# Antibody Fv variants against a Bradyrhizobium TIGR02449 family protein

Target, a TIGR02449 family protein from Bradyrhizobium (residues unprefixed): MDEFVMLLAELDRCKAEFQHLQNELNLANGAGPTDRAALQDAARRMSGIAARLEAVMRAISKGTESGVH

Starting Fv (heavy chain H: and light chain L:, each numbered sequentially): VH: QVQLQQSGPRLVRPSQTLSLTCAISGDSITSSNVLWSWIRQSPSRGLEWLGRTNPKLEGLDDYAVSVKSRITVNPDTSRNQFTLQLNSVTPEDTALYYCAREALARRSHTYYFDYWGQGTLVTVSS VL: QSALTQPASVSGSPGQSITISCTGTSSDARYYRYVSWYQQHPDKAPKVLLYEVSKRPSGVSSRFSGSKSGNTASLTISGLQAEDQADYHCSSDGRYYTVVFGGGTKLTVL

Predicted starting complex, target first:
């Protein structure tokens, strides 16, 4: 459960980057090379966090099954 | 009680690698909801955060843009410590270096520095 | 240049209240939602006073309080004491998953 809260916090950090990039696109009327790299980095981070969330949820489910014995 | 004890050389020559170690007692480097950071301080730049490691999220370490090409922060879980490596140093890297623990504020999902090491003054000169 | 602006110095007399500001730029306002404050005495490491704008960790005097309006966070020290003479730093999240500090404020107790 503590790891789950940490992963939610990391998702919030990624969301902040996406919101900033969206605001820059609105002001600059387009995406530049730096914006594309930042979007790719944010997407890579979200993908890694999603995989970790899946692993955490799988471990919780396995622990529950073991405790039923 | 959490304590962070720093060690490493105090004089480094230009172009060499600065390496510092932060040993953790009263906590585990793999504790949930904490991050492990390096921060430096100089008269011209004040406090400057350099980077952090999260041993539970491999590959998602964060670094300040100004040093990102030269810095690595490495956890060592077997020794309960983490290290700073800063490559290709110049006299502008002369500073007082701190390690620090970041604790997660669960409600806001933000981190703050709740424990700091004693500081290590590193001089970069010939 | 720091993305968080603090006054270089402030002063006050014992018993007074003083306020130290920490202002983010408008272009970075989304990253300055939550601010933390650190006290640093000479030759000592910083010590956290406040996090989440206004929350005090255990052991921090209630004389320290915080607030935020728009892009400006404030640290207020009431009942000023000689031991409050120190440097004060604000911190917040920055772009690219980074952390930023303000330039710091030297408090002199007269």
């Amino acid at each position: 459960m503590d790891e789950f809260v940490m992963l939610l916090a990391e998702l919030d950090r990624c969301k902040a980057e996406f919101q900033h990039l969206q605001n820059e696109l609105n002001l600059a009327n387009g995406a530049g090379p730096t914006d594309r790299a930042a979007l790719q980095d944010a997407a890579r981070r979200m993908s890694g966090i999603a995989a970790r969330l899946e692993a955490v949820m799988r471990a919780i489910s396995k622990g529950t099954e073991s405790g039923v014995h | 009680q959490v304590q962070l004890q720093q060690s490493g050389p105090r004089l480094v020559r230009p172009s060499q690698t600065l390496s510092l170690t932060c040993a953790i007692s009263g906590d585990s480097i793999t504790s949930s909801n904490v991050l492990w950071s390096w921060i430096r301080q100089s008269p011209s730049r004040g406090l400057e955060w350099l980077g952090r490691t999260n041993p539970k999220l491999e590959g998602l370490d964060d670094y300040a843009v100004s040093v990102k090409s030269r810095i690595t922060v490495n956890p060592d879980t077997s020794r309960n410590q983490f290290t700073l490596q800063l490559n290709s140093v110049t006299p502008e890297d002369t500073a007082l270096y701190y390690c620090a623990r970041e604790a997660l504020a669960r409600r806001s999902h933000t981190y703050y520095f709740d424990y700091w090491g004693q500081g290590t003054l590193v001089t970069v000169s010939s | 240049q720091s993305a968080l602006t603090q006054p270089a110095s402030v002063s006050g007399s014992p018993g007074q209240s003083i306020t130290i500001s920490c202002t983010g730029t408008s272009s970075d306002a989304r990253y300055y939602r939550y601010v933390s404050w650190y006290q640093q005495h000479p030759d000592k490491a910083p010590k956290v006073l406040l996090y989440e704008v206004s929350k005090r960790p255990s052991g921090v005097s209630s004389r320290f309080s915080g607030s935020k309006s728009g892009n400006t966070a404030s640290l207020t020290i009431s009942g000023l004491q000689a031991e409050d003479q120190a440097d004060y730093h604000c911190s917040s999240d920055g772009r690219y998953y980074t952390v930023v500090f303000g330039g710091g404020t030297k408090l002199t107790v007269l």

All structures and binding outcomes here are computed, not measured.

## The light-chain loops and the Glu17 region

Relative to the starting design, L:p.Arg30Gly with L:p.Tyr97Phe strengthens the predicted association. L:Gly30 gives up the arginine's packing on Gln19 and only grazes His20. L:Phe97 stays against Arg13, Cys14 and Glu17, exchanging Arg45 and a backbone hydrogen bond to Arg13 for packing on Ile49 and Arg52. A ring without a hydroxyl may suit this partly nonpolar site, though neither substitution is tested alone. Both carry forward.

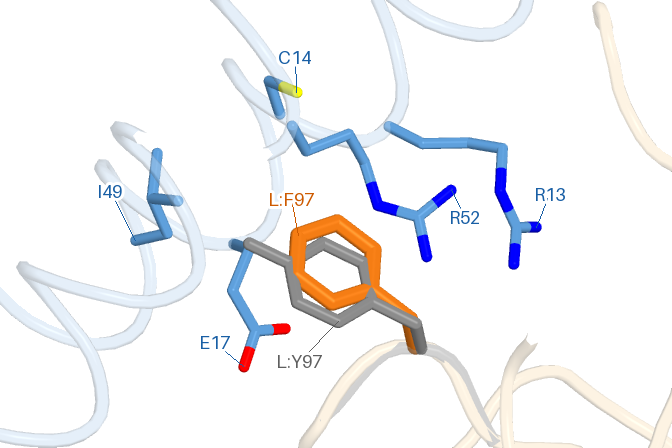
L:p.Tyr97Phe near Arg13, Cys14, Glu17, Ile49 and Arg52, with the old binder overlaid on the new pose (old side chain gray, new orange, target residues blue). These views use one predicted model apiece and draw its polar contacts as dashes; only those that persist from model to model count as bonds in the text.

## The heavy-chain loops around Met6

H:p.Leu35Ile with H:p.Asn54Phe: a better predicted binder. H:Asn54 only brushes Met6, whereas the phenylalanine rests against Met6 and Glu10, plausibly burying more surface. H:Ile35 just reaches Met6, where the leucine has no steady contact. H:Asn33 loses its hydrogen bonds to the Asp2 and Met6 backbones, but the pair is kept.

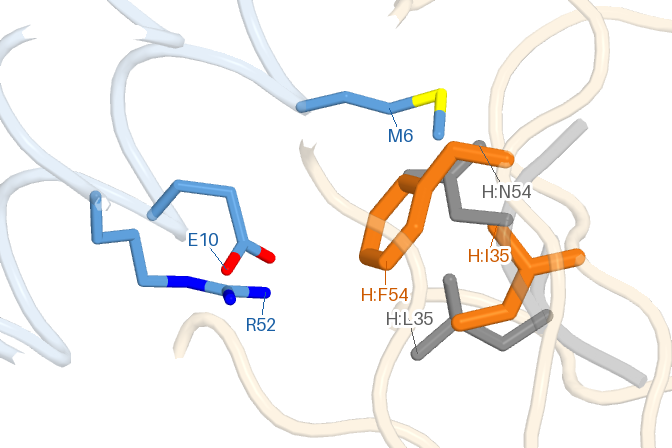
H:p.Asn54Phe and H:p.Leu35Ile beside Met6, Glu10 and Arg52.

The variant with H:p.Phe54Asn and H:p.Leu60Gly shows a loss in computed affinity. The ring's packing on Met6 and Glu10 disappears, as do the leucine's packing on Arg52 and Ala55 and its backbone hydrogen bond to Arg52. The pose shifts, suggesting that these nonpolar side chains help seat CDR-H2.

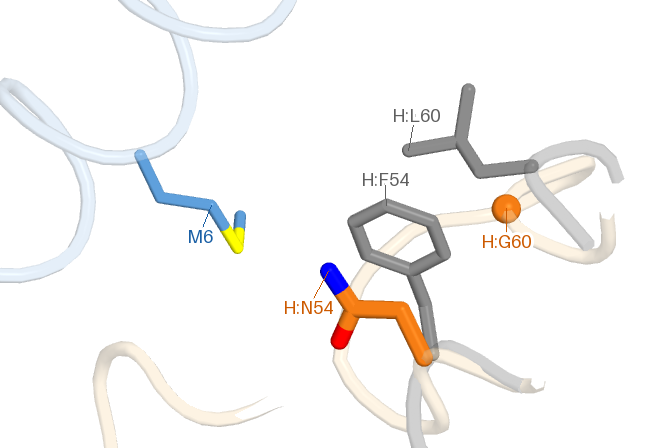
H:p.Phe54Asn and H:p.Leu60Gly with Met6, the old binder overlaid on the new pose.

Relative to the best design so far, H:p.Leu60Gly, H:p.His109Phe and L:p.Arg33Tyr greatly weaken the predicted association. The glycine retains only a faint touch on Arg52. H:Phe109 covers Leu8, Ala9 and Asp12 as histidine does, and neither residue at L:33 makes steady contact. Losing the leucine is the most visible cost, though it may not explain the whole drop.

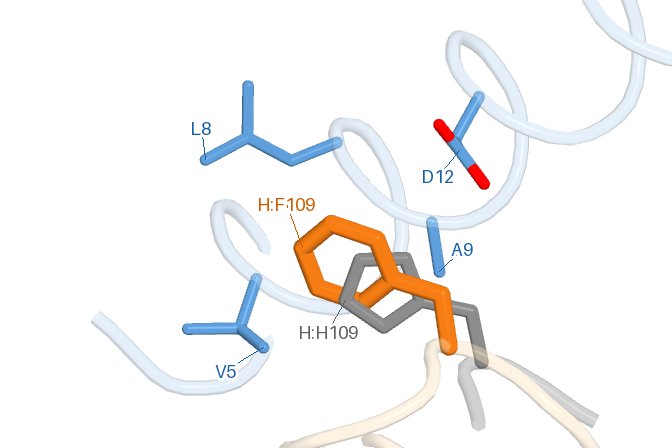
H:p.His109Phe with Val5, Leu8, Ala9 and Asp12.

H:p.Arg52Asn with H:p.Phe54Met: essentially no change in predicted binding. The asparagine removes a positive charge close to Arg13, while the methionine keeps the ring's contact with Glu10 but not Met6. Reduced repulsion may offset reduced packing. Neither is retained.

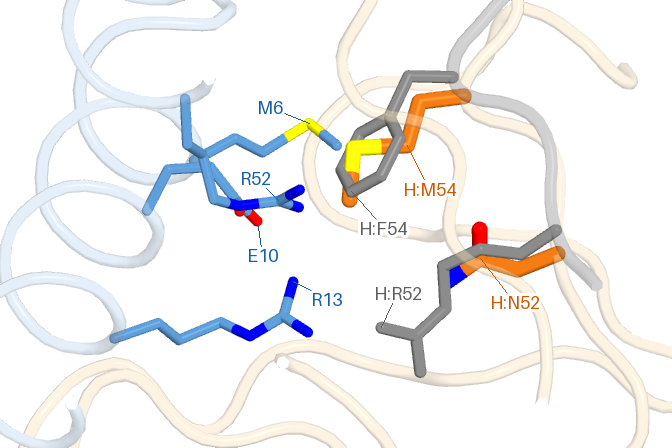
H:p.Phe54Met and H:p.Arg52Asn near the target's Met6, Glu10, Arg13 and Arg52.

Combining H:p.Ser32Gln, H:p.Asn33Phe and H:p.Phe54Asp gives a large loss in computed affinity. Beforehand, H:Ser32 skims Asp2, and H:Asn33 skims Asp2, Val5 and Met6. The variant cannot be placed reliably, so crowding by the larger residues, or repulsion between the aspartate and Glu10, remains conjecture.

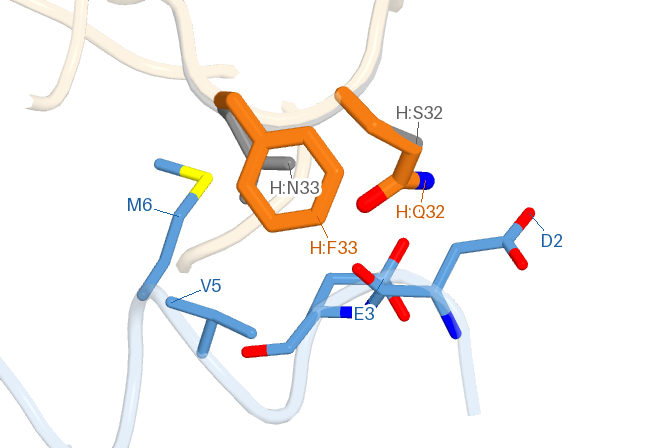
H:p.Asn33Phe and H:p.Ser32Gln overlaid on the earlier pose, near Asp2, Glu3, Val5 and Met6.

## The arginine-rich stretch and the N-terminal helix

Against the best design so far, H:p.Leu60Glu with L:p.Tyr96Leu leaves the predicted association about the same. The glutamate preserves the contacts of H:Leu60 and adds a salt bridge to Arg52. L:Leu96 loses the tyrosine's contacts with Asp41 and Arg44, keeps Glu17 and Arg45, and reaches Gly48. These changes may cancel, and neither is kept.

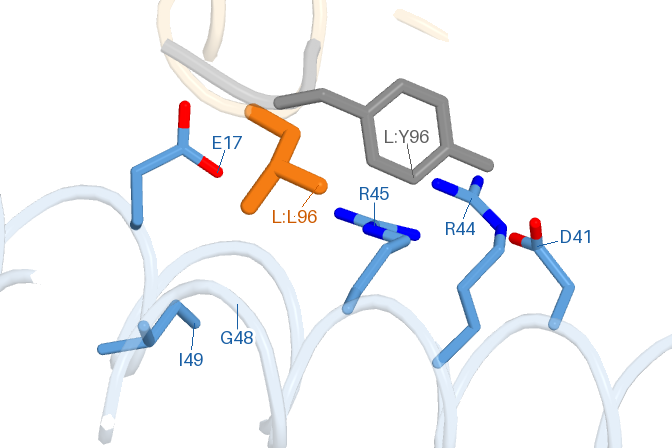
L:p.Tyr96Leu among Glu17, Asp41, Arg44, Arg45 and Gly48.

H:p.Tyr111Lys, L:p.Arg33Asn and L:p.Tyr96Asn: no appreciable change in modelled binding. The lysine replaces glancing contacts on Met6 and Glu10 with a salt bridge to Glu10. L:Asn96 hydrogen-bonds to Arg45 but releases Asp41 and Arg44, and L:33 still lacks a steady partner. The new polar contacts bring no net benefit, so the set is dropped.

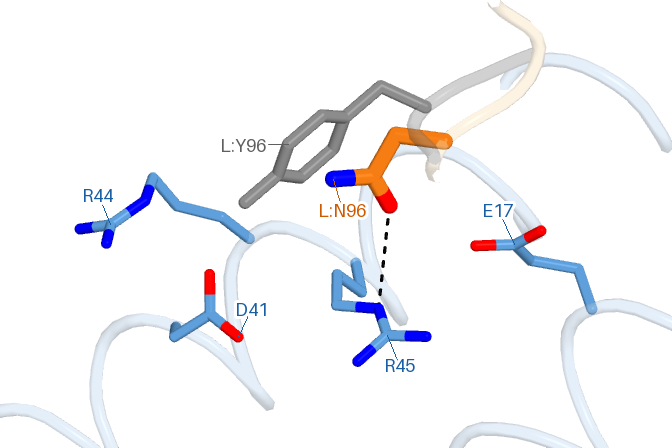
L:p.Tyr96Asn with Glu17, Asp41, Arg44 and Arg45.

The variant with H:p.His109Tyr and H:p.Tyr111Asn loses predicted affinity. H:Tyr109 keeps the histidine's packing on Leu8, Ala9 and Asp12, and H:Asn111 trades light contact with Met6 and Glu10 for a hydrogen bond to Arg13. H:Leu104 slips off Met6, so the ring at H:111 may help support CDR-H3.

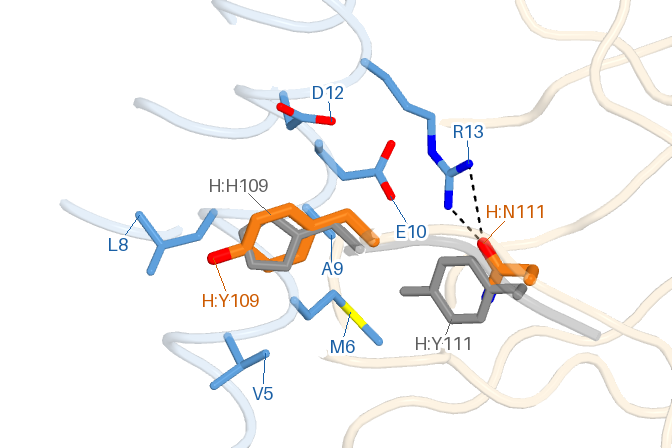
H:p.His109Tyr and H:p.Tyr111Asn along Met6, Leu8, Ala9, Glu10, Asp12 and Arg13.

Relative to the best design so far, H:p.Leu57Phe with L:p.Val53Asp hardly alters the predicted association. The phenylalanine adds Glu3 and Ala59 to the leucine's contacts with Met6 and Leu7, while L:53 stays out of contact. Leucine appears to supply enough bulk, and the pair is set aside.

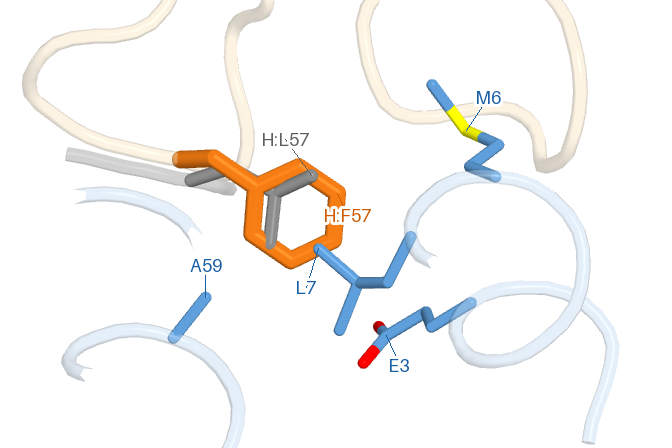
H:p.Leu57Phe beside Glu3, Met6, Leu7 and Ala59.

H:p.Arg106Phe, H:p.His109Tyr and L:p.Tyr96Glu: a better predicted binder. Both heavy-chain positions keep their partners, Val5 for H:106 and Leu8, Ala9 and Asp12 for H:109. L:Glu96 gives up Asp41, retains Glu17 and Arg45, and forms a salt bridge with Arg44. An acid plausibly suits these arginines, as a nonpolar ring suits Val5, but the credit cannot be divided. All three carry forward.

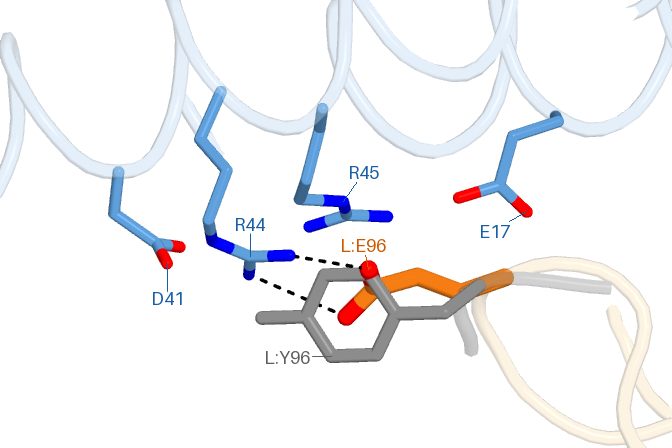
L:p.Tyr96Glu near Glu17, Asp41, Arg44 and Arg45.

Pairing H:p.Leu60Glu with L:p.Ala29Tyr brings a loss in computed affinity. The glutamate again keeps the leucine's contacts and bridges to Arg52, but H:Phe54 and H:Leu57 both leave Met6. L:Tyr29 loses the alanine's slight touch on His20. Since H:Glu60 is tolerated in an earlier variant, the tyrosine or the changed background may be responsible.

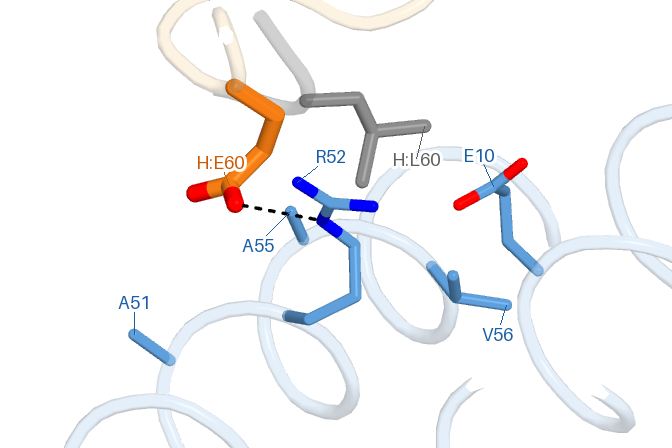
H:p.Leu60Glu with Glu10, Ala51, Arg52, Ala55 and Val56.

## The CDR3 loops along Val5 to Glu17

Compared with the best design so far, H:p.Tyr109Arg with L:p.Val53Asp leaves the modelled association much the same. The arginine keeps Leu8 and Ala9, reaches Val5 and forms a salt bridge with Asp12, while L:53 remains uninvolved. L:Arg33, which bridges to Asp12 in the best design so far, lets go, so one ion pair may simply replace another. Neither substitution is kept.

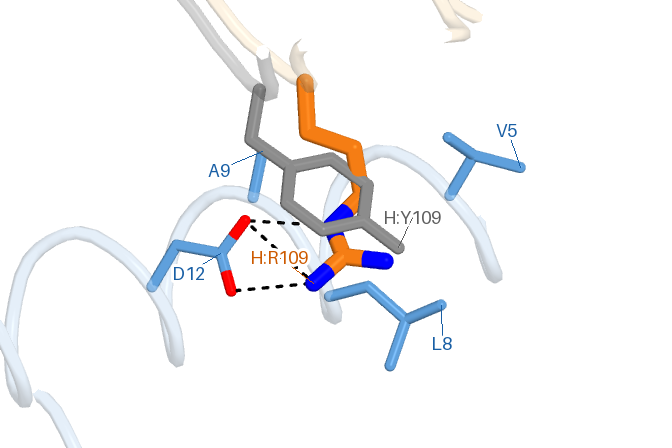
H:p.Tyr109Arg beside Val5, Leu8, Ala9 and Asp12.

H:p.Phe54Arg with H:p.Tyr109Lys: little change in predicted binding. H:Arg54 still lies against Met6 and gains a salt bridge to Glu10, perhaps offset by its closeness to the target's Arg52. The lysine covers the same residues as the tyrosine, without a salt bridge to Asp12. Both aromatic residues stay.

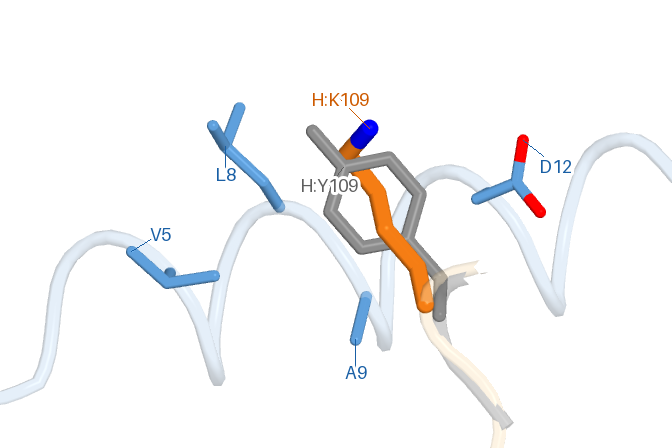
H:p.Tyr109Lys near Val5, Leu8, Ala9 and Asp12.

The variant with L:p.Ala29Thr and L:p.Phe97Lys shows a large loss in predicted affinity. No dependable pose emerges, so its contacts are unknown. L:Ala29 only grazes His20, whereas L:Phe97 sits among Arg13, Cys14, Glu17, Ile49 and Arg52. Replacing that ring with a positive charge near arginines seems the likelier cause.

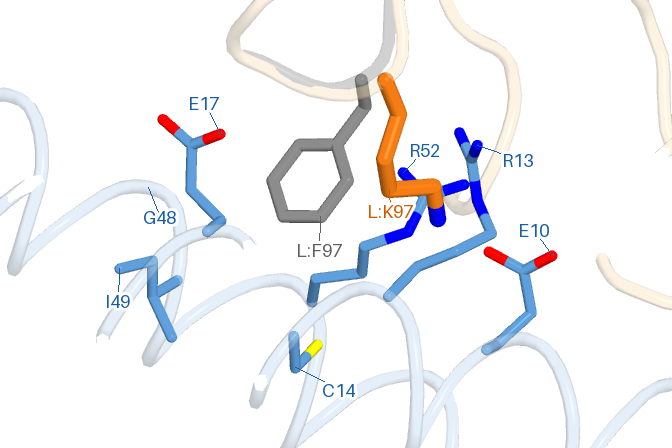
L:p.Phe97Lys overlaid on the earlier pose, among Arg13, Cys14, Glu17, Ile49 and Arg52.

Relative to the best design so far, H:p.Tyr109Leu with L:p.Tyr31Phe scarcely changes the computed association. The leucine keeps Ala9 and Asp12 but not Leu8. L:Phe31 loses the tyrosine's packing on His20 and hydrogen bonds to Glu24 and Arg45, although L:Arg95 settles on His20 and may compensate. The pair is not adopted.

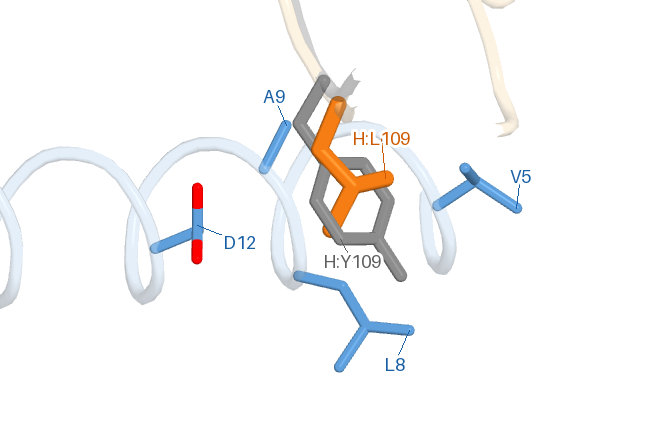
H:p.Tyr109Leu with Val5, Leu8, Ala9 and Asp12.

H:p.Leu104Trp with H:p.Ser108Phe: a much worse predicted binder. The leucine fits against Val5, Met6 and Ala9, but the tryptophan holds only Val5. Either residue at H:108 merely brushes Asp12. CDR-H2 also loses packing on Glu3 and a hydrogen bond to Arg52, suggesting that the added bulk disturbs the heavy chain's fit.

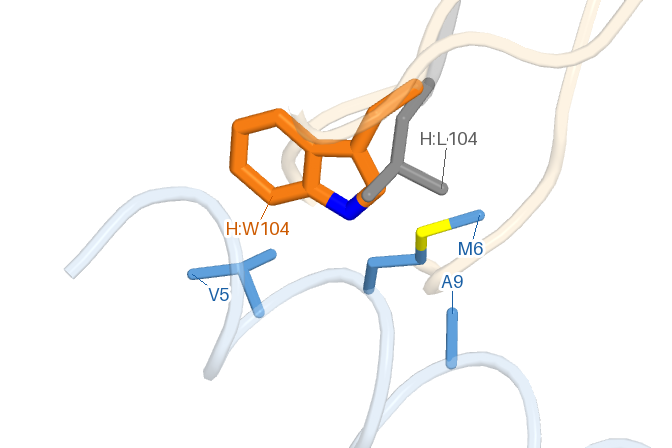
H:p.Leu104Trp beside Val5, Met6 and Ala9.

## The whole interface

The best design overall carries H:p.Leu35Ile, H:p.Asn54Phe, H:p.Arg106Phe, H:p.His109Tyr, L:p.Arg30Gly, L:p.Tyr96Glu and L:p.Tyr97Phe. Its predicted binding is far better than that of the starting design, and its interface is modelled with moderate confidence.

Final Fv: VH: QVQLQQSGPRLVRPSQTLSLTCAISGDSITSSNVIWSWIRQSPSRGLEWLGRTFPKLEGLDDYAVSVKSRITVNPDTSRNQFTLQLNSVTPEDTALYYCAREALAFRSYTYYFDYWGQGTLVTVSS VL: QSALTQPASVSGSPGQSITISCTGTSSDAGYYRYVSWYQQHPDKAPKVLLYEVSKRPSGVSSRFSGSKSGNTASLTISGLQAEDQADYHCSSDGREFTVVFGGGTKLTVL

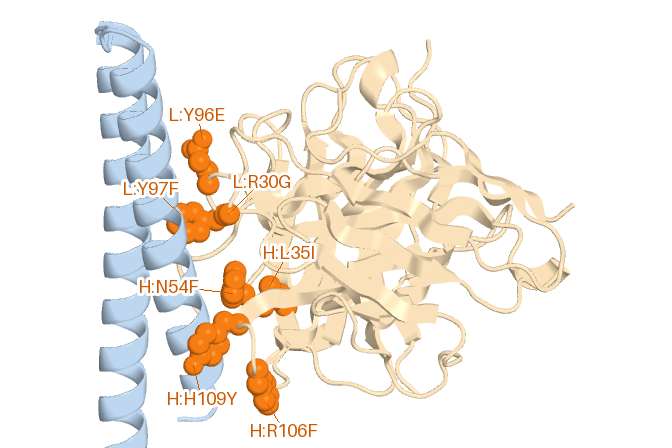
The final complex, with the target pale blue, the binder pale orange and side chains that differ from the start as orange spheres.

Every variant combines substitutions, so preferences at single positions are inferences. The predictions favor nonpolar coverage from Val5 to Ala9, with leucine at H:104, leucine or phenylalanine at H:57, and possibly phenylalanine at H:106. H:54 appears to need a side chain large enough to reach Glu10, such as phenylalanine, methionine or arginine. H:60 needs one that rests on Arg52 and Ala55, while H:109 accepts tyrosine, leucine or a long basic residue.

On the light chain, the predictions favor phenylalanine at L:97 against Cys14 and Ile49, and glutamate at L:96 beside Arg44. H:Asp62 and L:Asp93 pair with Arg13, although neither is varied. The choices to avoid, each seen only in poorer variants, are chiefly glycine at H:60, aspartate at H:54, asparagine at H:111, lysine at L:97, and extra bulk at H:32, H:33, H:104, H:108 or L:29.